Nanobody designs against the exodeoxyribonuclease 7 small subunit

A leucine set between two glutamates on a helix marked this site on the bacterial exodeoxyribonuclease 7 small subunit. Nothing here was measured: structures and binding outcomes alike were computational predictions.

Target sequence: MSSPPENSFEKNMERLQEIVSVLESVDLSLEKGMELYREGVRCSRLCREQLEKARHEIAVLQDGELQNFME

Starting nanobody: QVQLVESGGGLVQAGDSLRLSCAASGLPIQYYTMGWFRQAPGREREFVASIRSDGTIDYGTDSVKGRFAISRDNAKNTMYLQMNSLKPEDTAVYYCAAIFEIEGKPPLEYWGQGTQVTVSS

Computed backbone of the complex, before any changes:
């Protein structure tokens, strides 16, 4: 069964938590451990990119609000 | 060490109900797709029911749907199969399974030893 990857921050974080929990809780072959680790790194990168976009957007809004307030 | 242990099977009469349990250790069932499969002698293993980590439930055939109900209790790390209105054709060894999908790769799969369900007429 396949579906399009979910791009929401919440879904990526949820998947990352699942992967980490499995890596921590089961004895895996090196191959399966590396497969899960690789997917986990991808999820982590996507989460970081989404947070950076949000931080940038907040900084732009705060700068705009300060400008209006002081000027 | 991952272990899945089925229980609750036995000999019953047509029309009776049974509740199967699958107690898991070594894995947290909430992150897995948990499933029930059955195999009658001389037949291929047949999908009965599953419950995904997000709670989505699937049943194998229309005759199972409506008579059987899958559920889980994450706090007890246990999955259940309530089997109502049992028929002789439900006679089989019932197995629980835990499946963890990996993007683009074969999944992790863990299986129990099975529990016998026998339904006499």
């Amino acid at each position: 069964m396949s579906s399009p990857p979910e791009n929401s921050f919440e879904k990526n974080m949820e998947r990352l938590q699942e992967i980490v929990s499995v890596l921590e809780s089961v004895d895996l072959s090196l191959e399966k451990g590396m497969e899960l680790y690789r997917e986990g790194v991808r999820c982590s990168r996507l989460c970081r990119e989404q947070l950076e976009k949000a931080r940038h957007e907040i900084a732009v809004l705060q700068d705009g609000e300060l400008q209006n307030f002081m000027e | 060490q991952v272990q899945l242990v089925e229980s609750g099977g036995g000999l019953v009469q047509a029309g009776d109900s049974l509740r199967l349990s699958c107690a898991a250790s070594g894995l947290p069932i909430q992150y897995y797709t948990m499933g029930w499969f059955r195999q009658a002698p001389g037949r291929e293993r047949e999908f009965v029911a599953s419950i995904r980590s997000d709670g989505t439930i699937d049943y194998g055939t229309d005759s199972v749907k409506g008579r059987f109900a899958i559920s889980r209790d994450n706090a007890k790390n246990t999955m259940y199969l309530q089997m109502n209105s049992l028929k002789p054709e439900d006679t089989a060894v019932y197995y629980c399974a835990a499946i963890f999908e990996i993007e683009g790769k074969p999944p992790l799969e863990y299986w129990g030893q099975g529990t016998q369900v026998t339904v006499s007429s």

Numbering ran sequentially along each chain, without an antibody scheme. All mutations were in the binder, each design building on the best so far. The starting nanobody had no reliable pose, so its contacts were unknown.

Design 1. L27→H/K105→R changed a CDR1 leucine and a CDR3 lysine. With both included, the binder was predicted to track the start closely, and the start was kept. H27 hydrogen-bonded to target S21 and touched V22 and V26, while R105 formed a salt bridge with target E31 and touched E35. These contacts did not explain the lack of a gain.

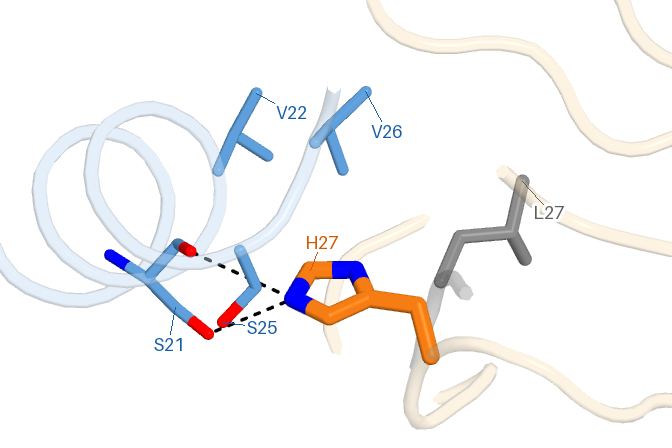
L27→H near target S21, V22, S25 and V26, with the old side chain gray, the new one orange and target residues blue. In every panel, a dashed line is a polar contact in that particular model; some don't hold up in repeat predictions, and the text doesn't count them.

Design 2. F100→E/P107→R put opposite charges into CDR3. The model expected binding to fall. No reliable pose emerged, though losing an aromatic ring or a loop-stiffening proline could have been costly.

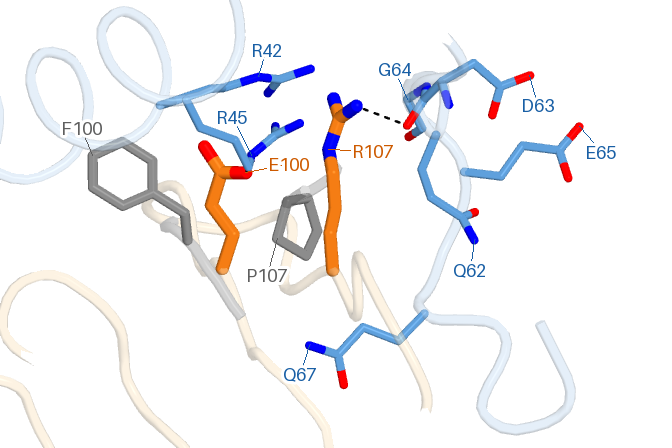
F100→E/P107→R, with the old binder laid onto the new pose, near target R42, R45 and Q62 to E65.

Design 3. S53→P/L108→F placed a proline in CDR2 and enlarged a CDR3 leucine. As a variant of the start, this was a weaker predicted binder. Its placement was too uncertain to show why.

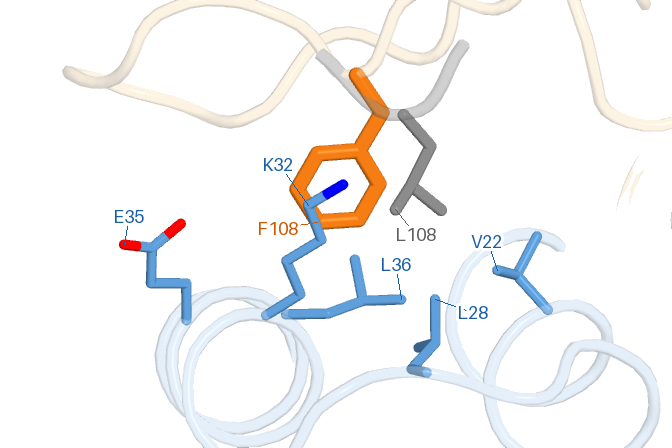
L108→F beside target V22, L28, K32, E35 and L36.

Design 4. S53→Y/F100→Y introduced tyrosines into CDR2 and CDR3. The variant underperformed the start in predicted binding. Without a dependable pose, the added bulk at 53 could not be separated from the added hydroxyl at 100.

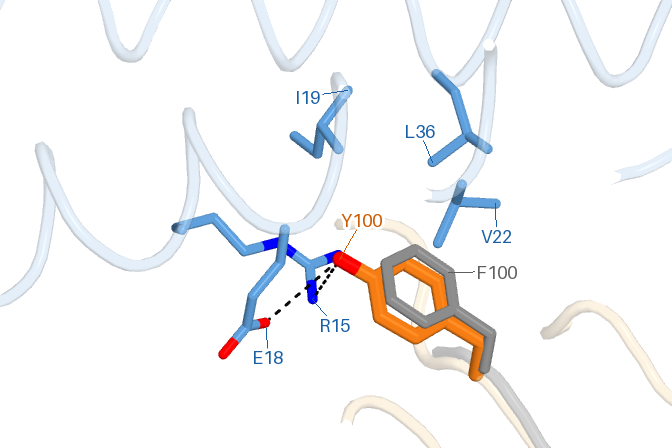
F100→Y among target R15, E18, I19, V22 and L36.

Design 5. Y31→K/Y32→L replaced neighbouring CDR1 tyrosines. In the model, this appeared to leave the nanobody worse at binding. The pose stayed unresolved, but the loss of aromatic surface was a possible cause.

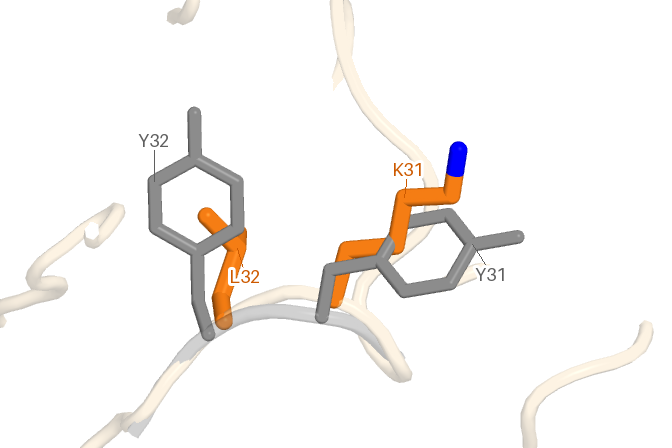
Y31→K/Y32→L, with the old binder laid onto the new pose and no target residue close enough to draw.

Design 6. S53→R/I102→F added a charge to CDR2 and a ring to CDR3. With these included, the binder was expected to underperform the start. No trustworthy contacts were available to explain it.

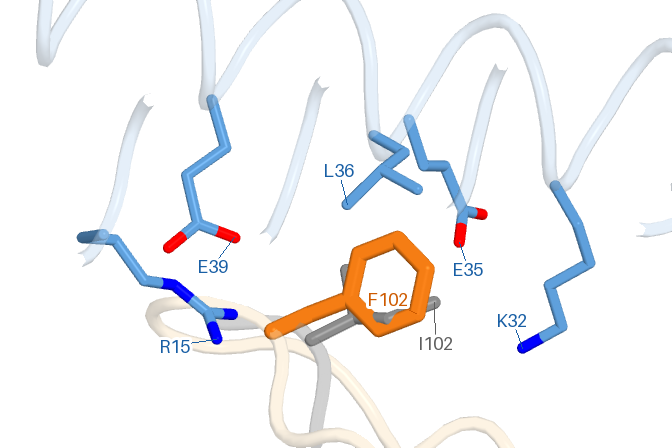
I102→F near target R15, K32, E35, L36 and E39.

Design 7. K105→E/L108→F reversed a CDR3 charge and revisited the phenylalanine at 108. The model expected binding to drop. The pose was uncertain, though a glutamate might have been repelled by the acidic target residues that R105 met in design 1.

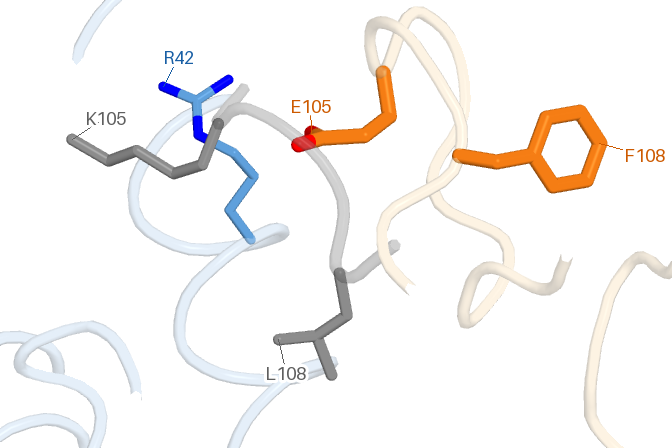
K105→E/L108→F, with the old binder laid onto the new pose, near target R42.

Design 8. Y31→W/I102→L enlarged a CDR1 ring and shifted the branch point of a CDR3 side chain. This was a weaker predicted binder than the start. Both swaps were conservative, and no clear pose accounted for the loss.

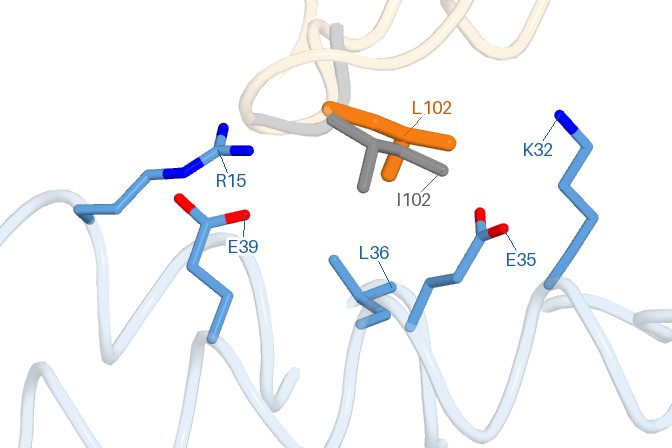
I102→L near target R15, K32, E35, L36 and E39.

Design 9. E101→D/K105→H shortened a CDR3 acid and exchanged a lysine for histidine. The variant outperformed the start in predicted binding and became the best design so far. D101 made a backbone hydrogen bond to target R15, and H105 lay against target E35 and hydrogen-bonded to it. Shorter, less flexible side chains may have helped settle the loop, though neither mutation was tested alone.

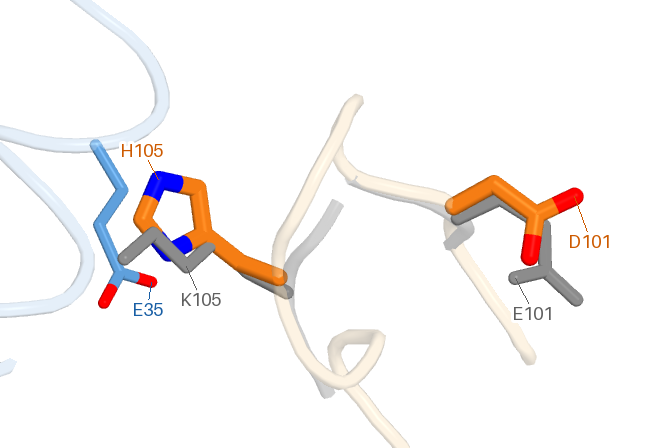
E101→D/K105→H, shown with target E35.

Design 10. Q30→R/Y32→F altered CDR1, where Q30 had no steady target contact and Y32 rested against target V22. In the model, the pair appeared to leave the nanobody far better at binding, and it was carried forward. R30 also made no lasting contact, but F32 met target V26, and binder Y31 gained a hydrogen bond to target S21. Removing the hydroxyl may have let the loop sit better on the nonpolar valines, although a contribution from R30 could not be excluded.

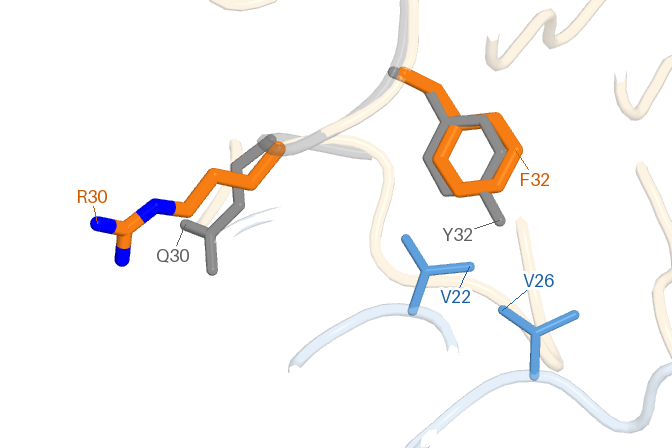
Q30→R/Y32→F, shown with target V22 and V26.

Design 11. Y31→F/E103→R changed a tyrosine that touched target E18 and hydrogen-bonded to S21, and a glutamate that formed a salt bridge with target R42 while lying close to the like-charged E39. With both included, the binder was predicted to track design 10 closely, so that design stayed. F31 still touched E18 and S21 without the hydrogen bond, suggesting that the hydroxyl was dispensable. R103 kept a backbone hydrogen bond to E39 but lost the bridge, apparently trading repulsion from E39 for repulsion from R42.

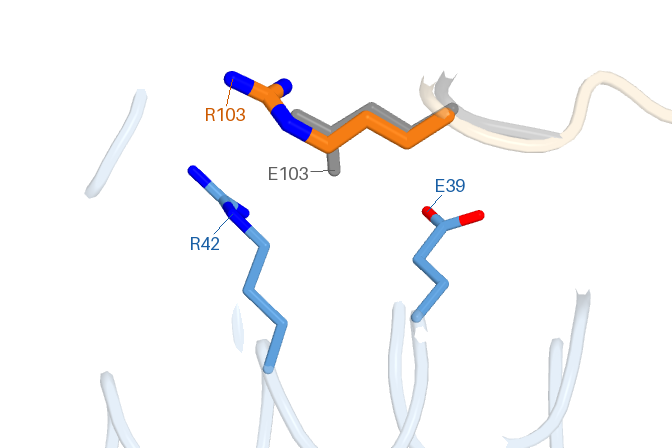
E103→R beside target E39 and R42.

Design 12. H105→N/P106→W replaced the histidine hydrogen-bonded to target E35 and a proline whose backbone bonded to target K32. The model expected binding to fall below that of the best design so far. W106 retained the backbone bond, while N105 touched E35 without hydrogen-bonding to it. That loss, or a looser loop without proline, was the likely cost.

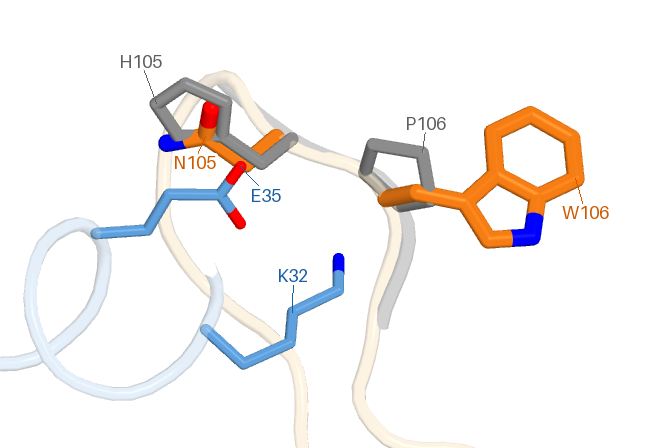
H105→N/P106→W beside target K32 and E35.

Design 13. F32→H/F100→Y changed the ring on target V26 and the ring nestled among target R15, E18, I19, V22 and L36. This was a far weaker predicted binder than design 10, and it could no longer be placed reliably. Both mutations brought polar atoms to greasy surfaces, probably at a cost in shedding water. F100→Y had also accompanied a loss in design 4, but was never isolated.

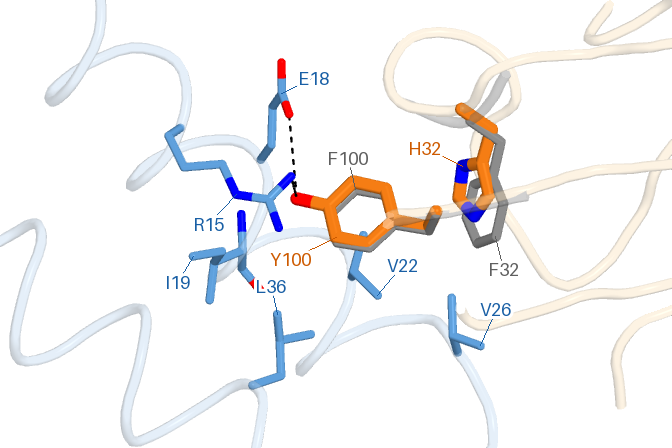
F32→H/F100→Y among target R15, E18, I19, V22, V26 and L36.

Design 14. Y31→E/E103→A removed the ring against target E18 and S21 and the side chain reaching target E39 and R42. Predicted binding fell far short of the best design so far, and the pose became uncertain. Binder E31 may have repelled target E18, while alanine was probably too short to keep the side-chain contacts that both glutamate and arginine had offered at 103.

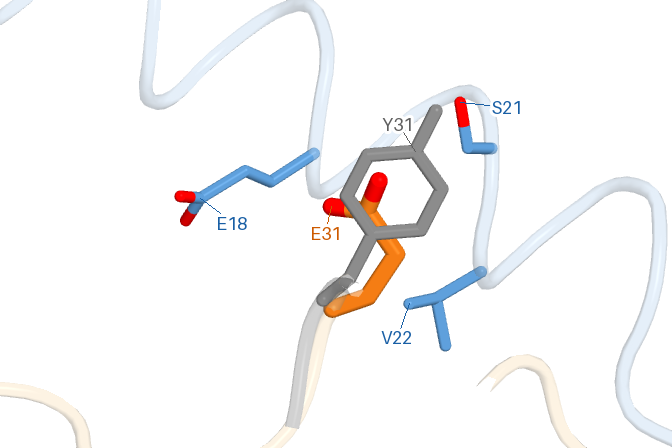
Y31→E, with the variant laid onto the earlier design's pose, near target E18, S21 and V22.

Design 15. Y31→S/F100→L shrank the tyrosine on target E18 and S21 and the phenylalanine spanning both target helices. In the model, this appeared to leave the nanobody worse at binding. S31 still touched E18 and hydrogen-bonded to S21, but L100 kept only V22 and L36, losing R15, E18 and I19. Binder F32 picked up target V22, while binder P28 left target S25. The smaller side chains probably covered too little surface.

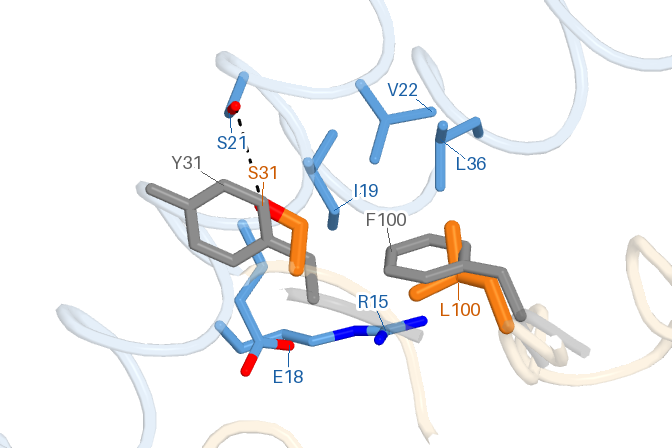
Y31→S/F100→L among target R15, E18, I19, S21, V22 and L36.

Design 16. D101→H/I102→N changed the residue whose backbone bonded to target R15 and the isoleucine against target E35 and L36. With these included, the binder was expected to underperform design 10 by a wide margin. Both positions kept their partners, but binder E103 no longer nestled against target E39, and H105 lost its hydrogen bond to E35. A polar amide against L36, or the loss of an acid near R15, may have unsettled the loop.

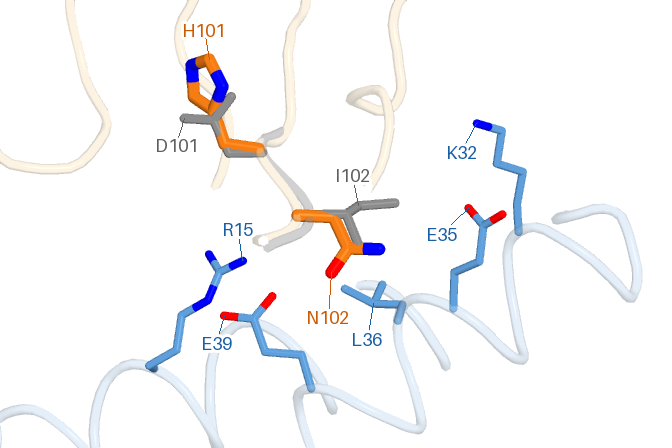
D101→H/I102→N near target R15, K32, E35, L36 and E39.

Design 10 was the best overall, carrying Q30→R/Y32→F/E101→D/K105→H. It was predicted to bind far better than the start, with moderate confidence in its interface.

Final nanobody: QVQLVESGGGLVQAGDSLRLSCAASGLPIRYFTMGWFRQAPGREREFVASIRSDGTIDYGTDSVKGRFAISRDNAKNTMYLQMNSLKPEDTAVYYCAAIFDIEGHPPLEYWGQGTQVTVSS

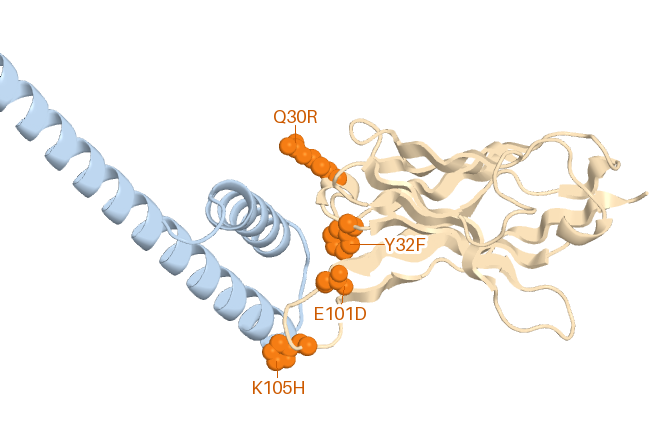
The whole final complex, with the target pale blue, the binder pale orange and the side chains that differ from the start as orange spheres.

The predictions favored nonpolar cover for the target's I19, V22, V26, L28 and L36. In CDR3, that meant phenylalanine at 100 spanning the helices, isoleucine at 102 on L36, and leucine at 108 on L28 and K32. In CDR1, it meant phenylalanine at 32 on V26, supported by tyrosine or phenylalanine at 31 against E18 and S21, and proline at 28 on S25.

Around that core, the model favored histidine at 105 bonding to target E35, a long side chain of either charge at 103 near E39 and R42, and backbone hydrogen bonds from D101 and P106 to target R15 and K32. It disfavored designs with polar groups at 32, 100 or 102, smaller residues at 31, 100 or 103, extra bulk at 31, 102 or 108, or an acid at 31 or 105. Because every mutation came paired with another, each single-position preference remained an inference.